# Substitutions in a nanobody directed at an antibiotic biosynthesis monooxygenase

The target is an antibiotic biosynthesis monooxygenase from Pseudonocardiales, and the sequence used here may represent one domain of it.

Target sequence: MLLVCRFSVSPDDVPRFTDRAARALELLAAQPGCRGGEAGRAIEAPEQWVLTVRFDSVDAYRRALGPFPVREHVHPLLAEADTSTESTHETLLSVTPGGSAARHPSLLT

The site is mostly helical, taking in Val58, Tyr61, Arg62, Leu65 and the stretch from His75 to Glu80, with loop residues from Ala81 to Thr88 alongside. The binder is a nanobody (VHH) of 115 residues.

Starting sequence: QLQLVESGGGLVQAGGSMRLSCAASRNIADWLVGWHRQAPGKQRELVAKIFGTWIGYADSVKGRFTISRDNTKNTVYLQMNSLKVEDTAVYYCAALNFAEFNYYWGQGTQVTVSS

The predicted pose of the binder on its target:
């Protein structure tokens, strides 16, 4: 399961946004079934940011969003994400360095 | 399941005001709720959204539209002031609970702004 959130962040807001993103990533990465995440900025459009988080399953993602610290510090950030694109994705294929492609069953069909 | 019913749309002259309501069939206090609109021949766009005390607006409506809610009535409002012809669209209410992984839409209400 892949969480992909997009944001428009003005230069004056970058310090606050990065602090909020760091806290959100730490809280999510502490949850069972979270495999980590990153926040990045588009190289050619520096006000465009992305936050990505990987989970073992859709159920792991749902459980990760329940704890009070996540509801308090992560949900408000997710609410600010650009809604013109979908943010939640099933992981159907994955590869680790040097490995073969792993296929994952869909829960949406 | 969640049902959303929009009301309050209609015909209004430019410069006028209108208030839209989105009534939910259950408590939505912890939900991300938004108003979207779709003009003829255009893609649906976000107008305003509310989550807890946080509110976000599209640039095109800032200072003219106000989103609010009454959690005792499970209702979200869009107060639209200083209306322009370009505000003419079908307005949709949408709601998301982050933990439930579900996004619900109302059927829409037409707003027509005449010059």
């Amino acid at each position: 399961m892949l969480l992909v959130c997009r944001f428009s962040v003005s230069p004056d807001d970058v310090p606050r946004f990065t602090d909020r993103a760091a806290r959100a990533l730490e809280l999510l990465a502490a949850q069972p079934g979270c495999r980590g995440g990153e926040a990045g900025r588009a190289i050619e459009a520096p006000e465009q940011w992305v936050l990505t988080v990987r989970f073992d399953s859709v159920d792991a993602y749902r459980r990760a969003l329940g704890p009070f610290p996540v509801r308090e510090h992560v949900h408000p950030l997710l609410a600010e994400a650009d809604t013109s694109t979908e943010s939640t994705h099933e992981t159907l294929l994955s590869v680790t360095p040097g490995g073969s492609a792993a296929r994952h069953p869909s829960l949406l069909t | 399941q969640l049902q959303l019913v929009e009301s309050g749309g209609g015909l209004v002259q430019a410069g006028g005001s209108m208030r839209l309501s989105c009534a939910a069939s259950r408590n939505i206090a912890d939900w991300l709720v938004g108003w979207h609109r779709q003009a003829p021949g255009k893609q649906r766009e976000l107008v305003a959204k509310i989550f807890g005390t946080w509110i976000g607006y599209a640039d095109s409506v800032k200072g003219r539209f106000t989103i609010s809610r009454d959690n005792t009535k499970n209702t979200v409002y869009l107060q639209m002031n200083s209306l322009k012809v370009e505000d003419t669209a079908v307005y949709y209410c949408a709601a998301l609970n982050f933990a439930e992984f579900n996004y619900y839409w109302g059927q829409g209400t037409q707003v027509t702004v005449s010059s």

Numbering is sequential along each chain and follows no antibody scheme. Initially, all three of the binder's complementarity-determining regions (CDRs) meet the target: CDR1 through Leu32, CDR2 through Lys49, Phe51 and Trp54, and CDR3 through Phe98 and Phe101. Each mutant is built on and compared with the best design so far, called the template. All structures and effects described are computed, and none has been confirmed by experiment.

## F98Y

Binder Phe98 rests against target His75, Leu78 and Ala79, and F98Y adds a hydroxyl to its ring. The result is a large predicted loss. The mutant cannot be placed reliably on the target, so its contacts are unknown, but burying a polar group in this mostly nonpolar patch may be costly.

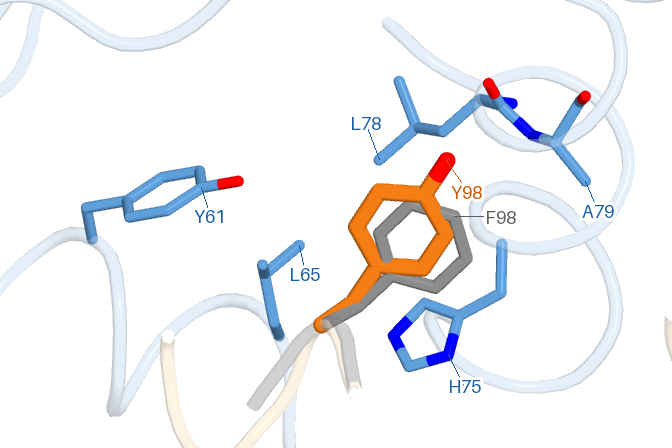
F98Y laid onto the template's pose near target His75, Leu78 and Ala79, with the old side chain gray, the new one orange and target residues blue. Here and below, any dashes link polar atoms that lie close in one sampled model; the discussion ignores those that don't recur across predictions.

## W54N and F98L

W54N replaces an indole that covers target Ala79 and Glu80 and hydrogen-bonds to the latter, while F98L removes the ring beside His75, Leu78 and Ala79. Together they are predicted to weaken binding severely. No dependable complex emerges. Both positions lose aromatic surface, and either change could be responsible.

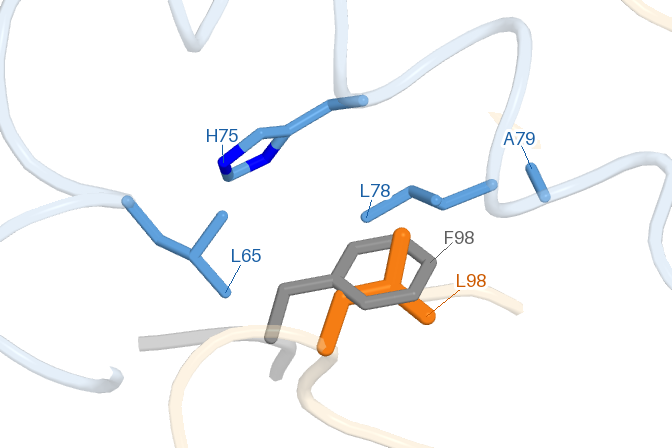
F98L with target Leu65, His75, Leu78 and Ala79.

## L32I and F101L

Binder Leu32, which touches target Ala79, becomes isoleucine, and Phe101, which lies against target Val58, Tyr61, Arg62 and Thr88, becomes leucine. By the model, this mutant is far less likely to bind. Its placement is uncertain, but since both residues stay hydrophobic, shape probably matters at one position or both.

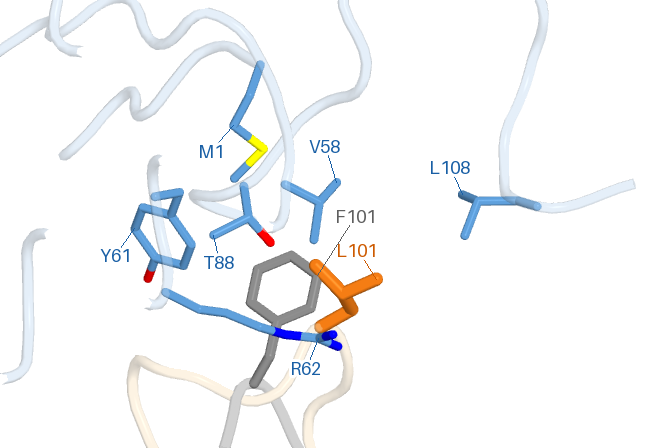
F101L with target Val58, Tyr61, Arg62 and Thr88.

## L32Y and F98W

Both substitutions enlarge binder side chains that meet target Ala79, with Phe98 also contacting the target's His75 and Leu78. The modelled interaction gets much weaker, and no trustworthy arrangement is found. Crowding against the helix is a plausible cause, although the two effects cannot be separated.

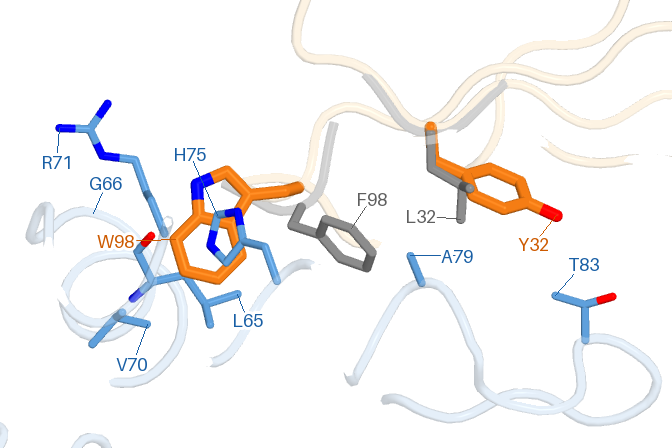
F98W and L32Y laid onto the template's pose, with target Leu65, His75, Ala79 and Thr83.

## K49Y and F98G

Binder Lys49 hydrogen-bonds to the target backbone at Ala79 and Ala81. K49Y exchanges it for a phenol, while F98G strips away the side chain facing target His75, Leu78 and Ala79. The pair is predicted to be strongly deleterious. The binder has no well-defined position, perhaps because a polar anchor and a hydrophobic one disappear together.

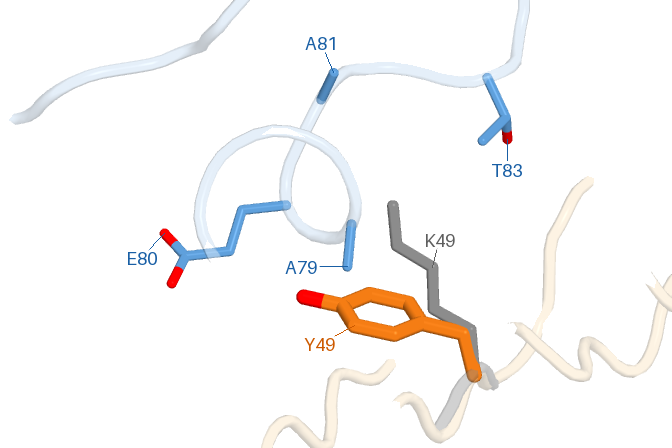
K49Y laid onto the template's pose beside target Ala79, Glu80, Ala81 and Thr83.

## F101V

F101V puts a small, β-branched side chain in place of the ring that contacts target Val58, Tyr61, Arg62 and Thr88. This single substitution brings a large predicted gain, and the mutant becomes the template.

Valine keeps these contacts except that with Arg62. Elsewhere, binder Lys49 now reaches target Thr83, and binder Ala99 meets target Leu65. A compact side chain that branches close to the backbone may suit this patch and let the rest of the binder settle closer. Leucine, tried earlier alongside L32I, branches farther out.

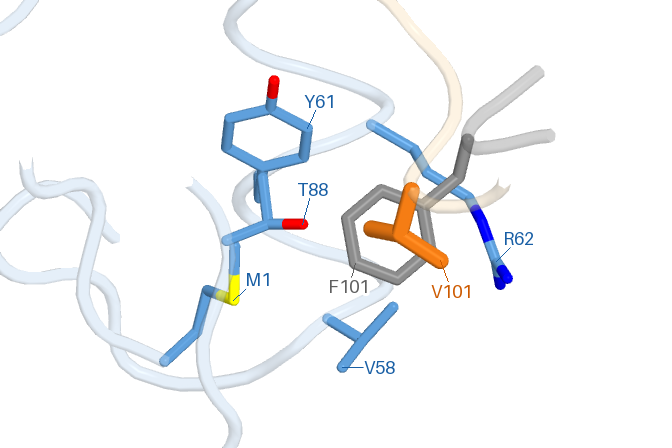
F101V with target Met1, Val58, Tyr61, Arg62 and Thr88.

## F98R and Y103F

In the new template, binder Phe98 still lies against target His75, Leu78 and Ala79, and its backbone hydrogen-bonds to target Tyr61. It becomes arginine, while Y103F alters a residue that only grazes target Thr83. Predicted binding falls sharply, leaving no credible complex. A charge on the nonpolar patch is the likelier cause, though it is not tested alone.

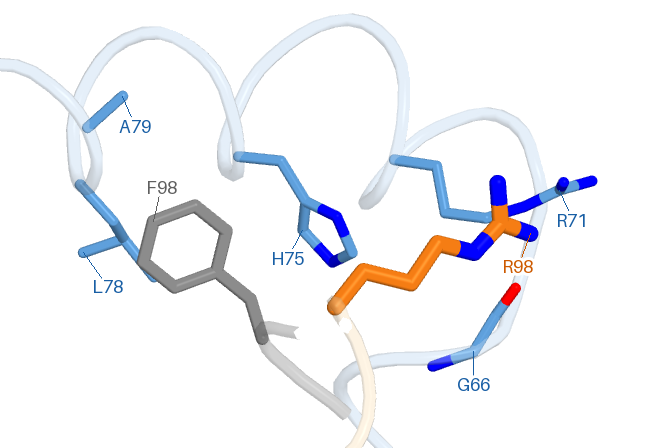
F98R laid onto the template's pose, with target Arg71, His75, Leu78 and Ala79.

## F98W and Y103W

Tryptophan replaces both binder Phe98, seated on target His75, Leu78 and Ala79, and binder Tyr103, at the fringe near target Thr83. The model finds this mutant much less likely to bind and cannot position it reliably. F98W also appears in an earlier loss, which suggests that an indole fits poorly here.

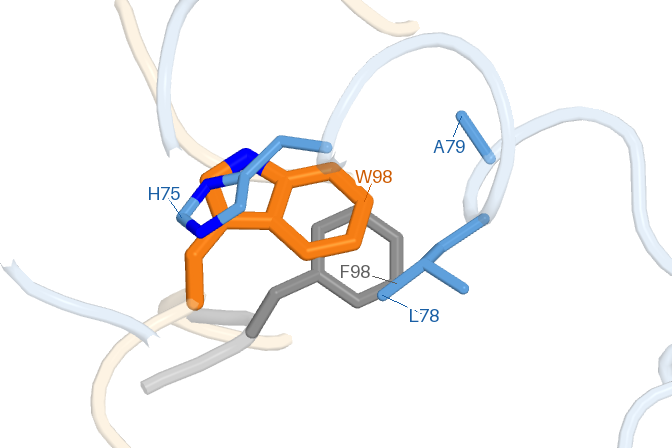
F98W laid onto the template's pose against target His75, Leu78 and Ala79.

## W54Y and N102P

W54Y shrinks the aromatic group over target Ala79 and Glu80, and N102P changes a CDR3 residue with no lasting target contact. A large predicted loss follows. Binder Tyr54 retains both neighbours, but Phe98 loses its backbone hydrogen bond to target Tyr61, and binder Val101 parts from target Val58 and Tyr61. As these losses lie in CDR3, proline may be distorting that loop by restricting its backbone.

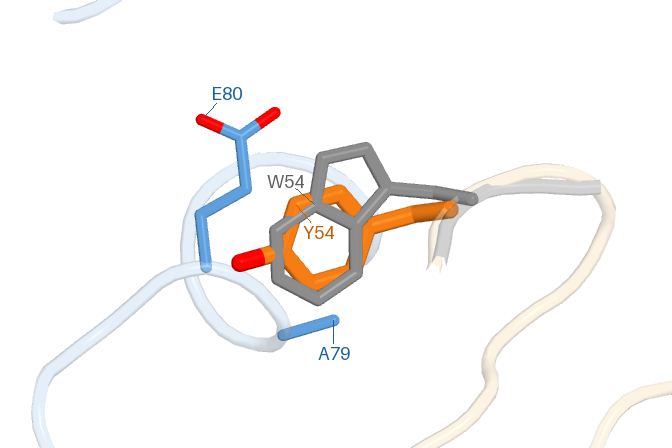
W54Y with target Ala79 and Glu80.

## W54H

Here the only change is histidine for binder Trp54, which lies over target Ala79 and Glu80. It is predicted to weaken binding. Histidine touches the same pair, although binder Lys49 loses contact with target Thr83. The smaller, more polar ring may cover the end of the helix less effectively.

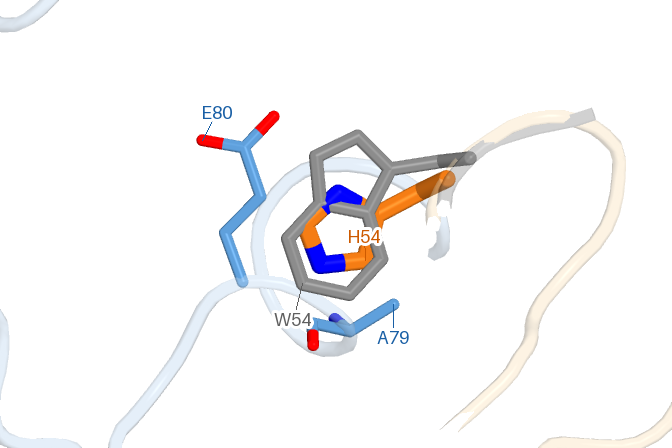
W54H with target Ala79 and Glu80.

## W54Y and Y103W

Tyrosine again replaces the indole on target Ala79 and Glu80, now with tryptophan for binder Tyr103, which skims target Thr83. The modelled interaction gets stronger, and both substitutions are carried forward.

Binder Tyr54 preserves the contacts of its predecessor, while Trp103 just brushes target Glu86. These small differences do not explain the gain. Both substitutions appeared earlier in heavy losses, which now points toward their respective partners, N102P and F98W.

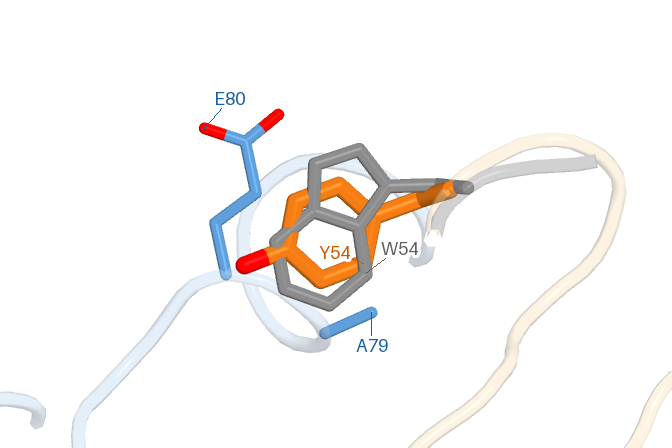
W54Y beside target Ala79 and Glu80.

## F51I and Y54I

Isoleucine replaces two CDR2 rings: Phe51, which contacts target His75, Pro76 and Ala79, and Tyr54, which contacts target Ala79 and Glu80. The combination is predicted to be highly deleterious, and the complex is poorly defined. Flat rings may cover this helix in a way that branched aliphatic groups cannot.

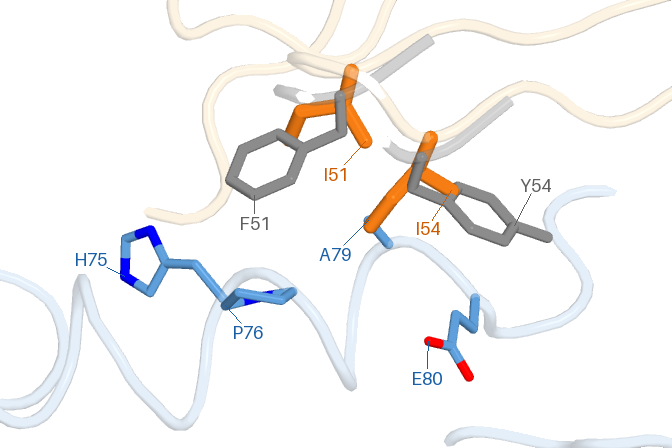
F51I and Y54I with target His75, Pro76, Ala79 and Glu80.

## W31Y and L96R

Neither Trp31 in CDR1 nor Leu96 in CDR3 touches the target consistently. Changing them to tyrosine and arginine, respectively, is predicted to be beneficial, and this mutant becomes the template.

Binder Tyr31 remains without a stable contact, whereas Arg96 hydrogen-bonds to target Tyr61 and Ser87. Arginine's length and polar tip plausibly reach partners unavailable to leucine, although a contribution from W31Y cannot be excluded.

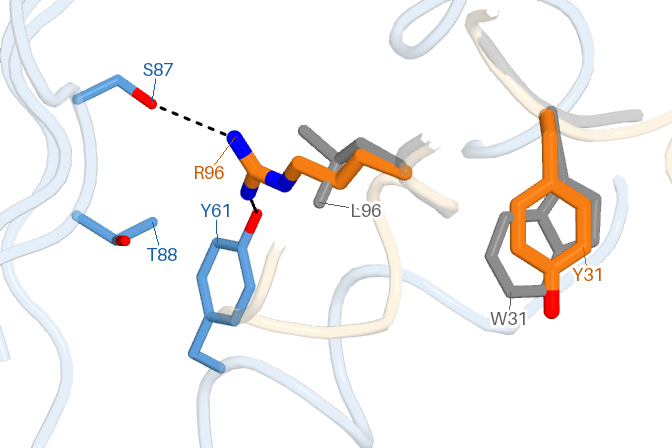
L96R and W31Y with target Tyr61, Ser87 and Thr88.

## K49G and Y54F

K49G removes the side chain that bonds to the target backbone at Ala79 and Ala81 and leans on Thr83. Y54F takes the hydroxyl from the ring over target Ala79 and Glu80. The predicted loss is large, with no reliable structure to inspect. Losing lysine's hydrogen bonds seems the more serious change, but the pairing leaves this unproven.

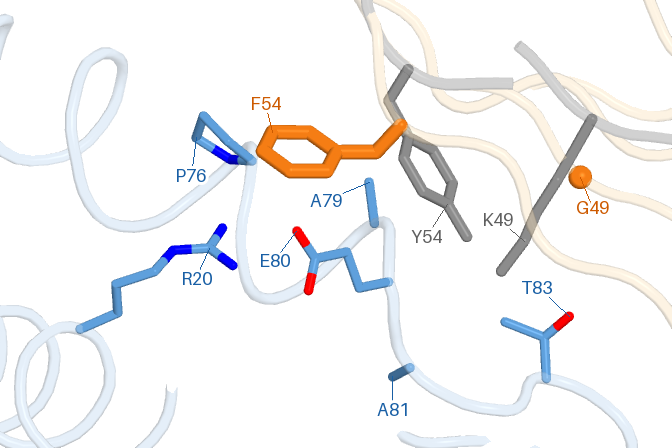
K49G and Y54F with target Ala79, Glu80, Ala81 and Thr83.

## A99S and V101I

A99S adds a hydroxyl to the residue touching target Leu65, and V101I lengthens the one against target Val58, Tyr61 and Thr88. The pair is predicted to be neutral, so the template stays. Binder Ser99 keeps the Leu65 contact and adds a hydrogen bond to that residue's backbone, while Ile101 has the same partners as valine. A second β-branched residue thus seems acceptable, and an extra hydrogen bond need not bring a net gain.

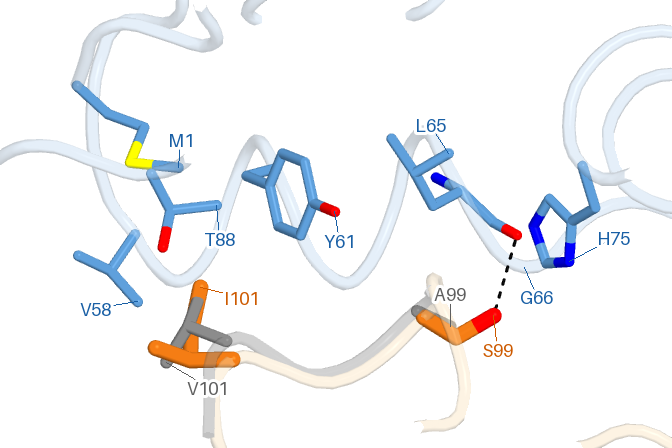
A99S and V101I with target Val58, Tyr61, Leu65 and Thr88.

## R96T and F98W

Threonine replaces binder Arg96, the hydrogen-bond partner of target Tyr61 and Ser87, and F98W enlarges the ring on target His75, Leu78 and Ala79. The modelled interaction becomes far weaker.

Binder Thr96 makes no persistent contact. Trp98 keeps phenylalanine's contacts and adds target Leu65, and binder Leu32 meets target Ala79, but binder Val101 separates from target Tyr61 and Thr88. The bigger ring, the missing arginine or both may unseat that part of CDR3.

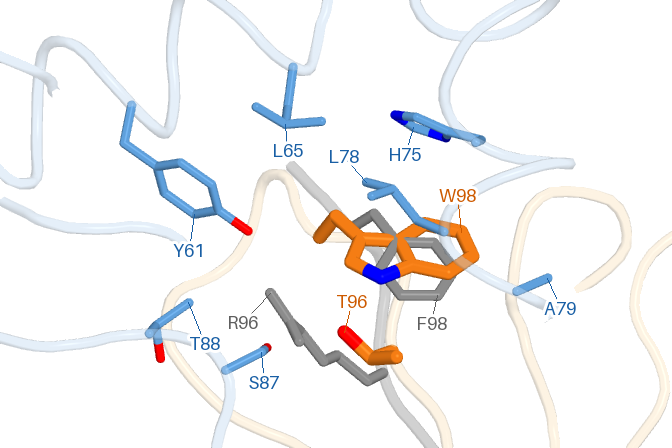
R96T and F98W with target Tyr61, Leu65, His75, Leu78, Ala79 and Ser87.

## E100D and V101M

Binder Glu100, in marginal contact with target Tyr61, shortens to aspartate, while V101M extends the side chain on target Val58, Tyr61 and Thr88. By the model, the mutant is less likely to bind. Binder Asp100 has no regular partner, and Met101 keeps valine's contacts while also reaching target Met1. The contacts offer little explanation, though a flexible, unbranched chain may fit less snugly.

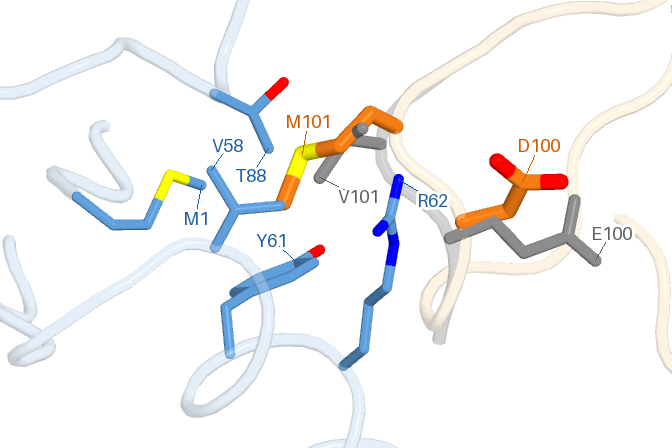
E100D and V101M with target Met1, Val58, Tyr61 and Thr88.

## R96I and N97Y

R96I replaces the arginine bonded to target Tyr61 and Ser87, and N97Y enlarges a residue that scarcely reaches target His75. Predicted binding is essentially unchanged, and neither substitution is retained. Binder Ile96 has no sustained contact, but Tyr97 lies against target His75. That ring contact may offset the lost hydrogen bonds, or those bonds may simply contribute little.

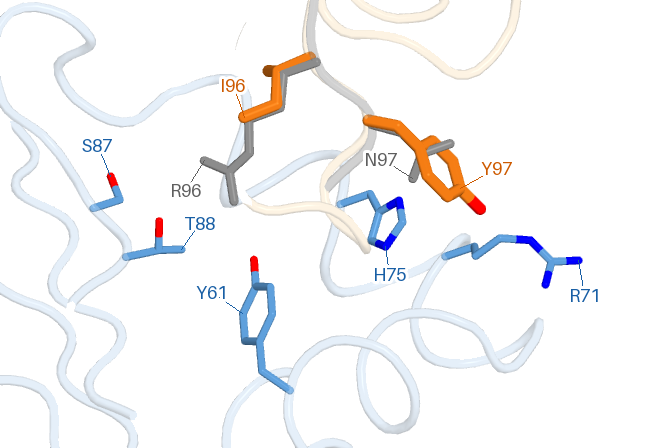
R96I and N97Y with target Tyr61, His75 and Ser87.

## K49A and Y54E

K49A truncates the lysine that engages target Ala79, Ala81 and Thr83, and Y54E puts an acid in place of the ring on target Ala79 and Glu80. This is predicted to weaken binding greatly. The binder adopts a different pose, with its Ala49 on target Phe68 and Arg71 and its Glu54 on target Gly66 and Pro67. Loss of the backbone hydrogen bonds and repulsion from target Glu80 could each disfavor the original arrangement.

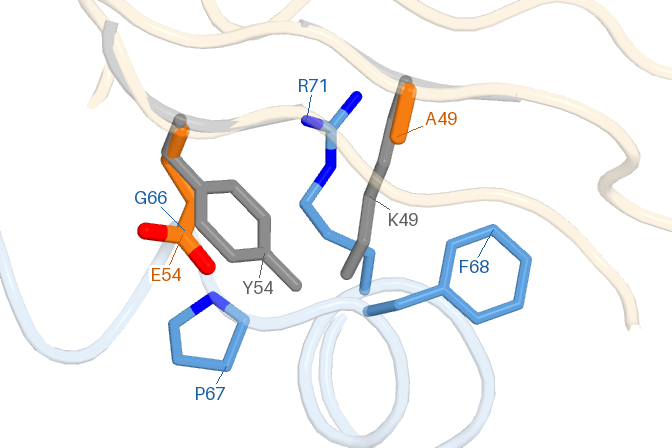
K49A and Y54E with the template laid onto the new pose, beside target Gly66, Pro67, Phe68 and Arg71.

## The design with W31Y, W54Y, L96R, V101 and Y103W

The best design overall combines F101V, W54Y with Y103W, and W31Y with L96R. It shows a large predicted gain over the starting nanobody, and its interface is modelled with confidence.

Final sequence: QLQLVESGGGLVQAGGSMRLSCAASRNIADYLVGWHRQAPGKQRELVAKIFGTYIGYADSVKGRFTISRDNTKNTVYLQMNSLKVEDTAVYYCAARNFAEVNWYWGQGTQVTVSS

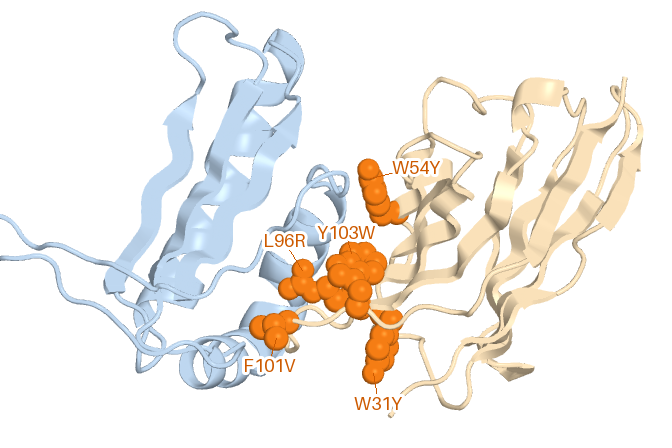
The final complex, with the target pale blue, the binder pale orange and side chains that differ from the start as orange spheres.

The predictions favor a binder that covers the target helix around Ala79 with aromatic rings. Binder Phe98 sits on target His75, Leu78 and Ala79 and bonds through its backbone to Tyr61. Every mutant replacing it fares much worse, although only tyrosine is tested alone. In CDR2, the model favors Phe51 against target His75, Pro76 and Ala79, tyrosine or tryptophan at position 54 over Ala79 and Glu80, and Lys49 to donate hydrogen bonds to the target backbone. The evidence for binder positions 49 and 51 comes only from paired substitutions.

Against target Val58, Tyr61 and Thr88, the preferred residue at binder position 101 is compact, hydrophobic and β-branched: valine gives the clearest predicted gain, and isoleucine appears tolerated. Alanine or serine suits position 99, beside target Leu65. Arginine at position 96 supplies hydrogen bonds to target Tyr61 and Ser87, though isoleucine there does about as well when accompanied by binder Tyr97.

The predictions argue against replacing binder Phe98, giving up Lys49 or the CDR2 rings, placing histidine at position 54, using a bulky or long flexible residue at 101, and introducing proline at 102.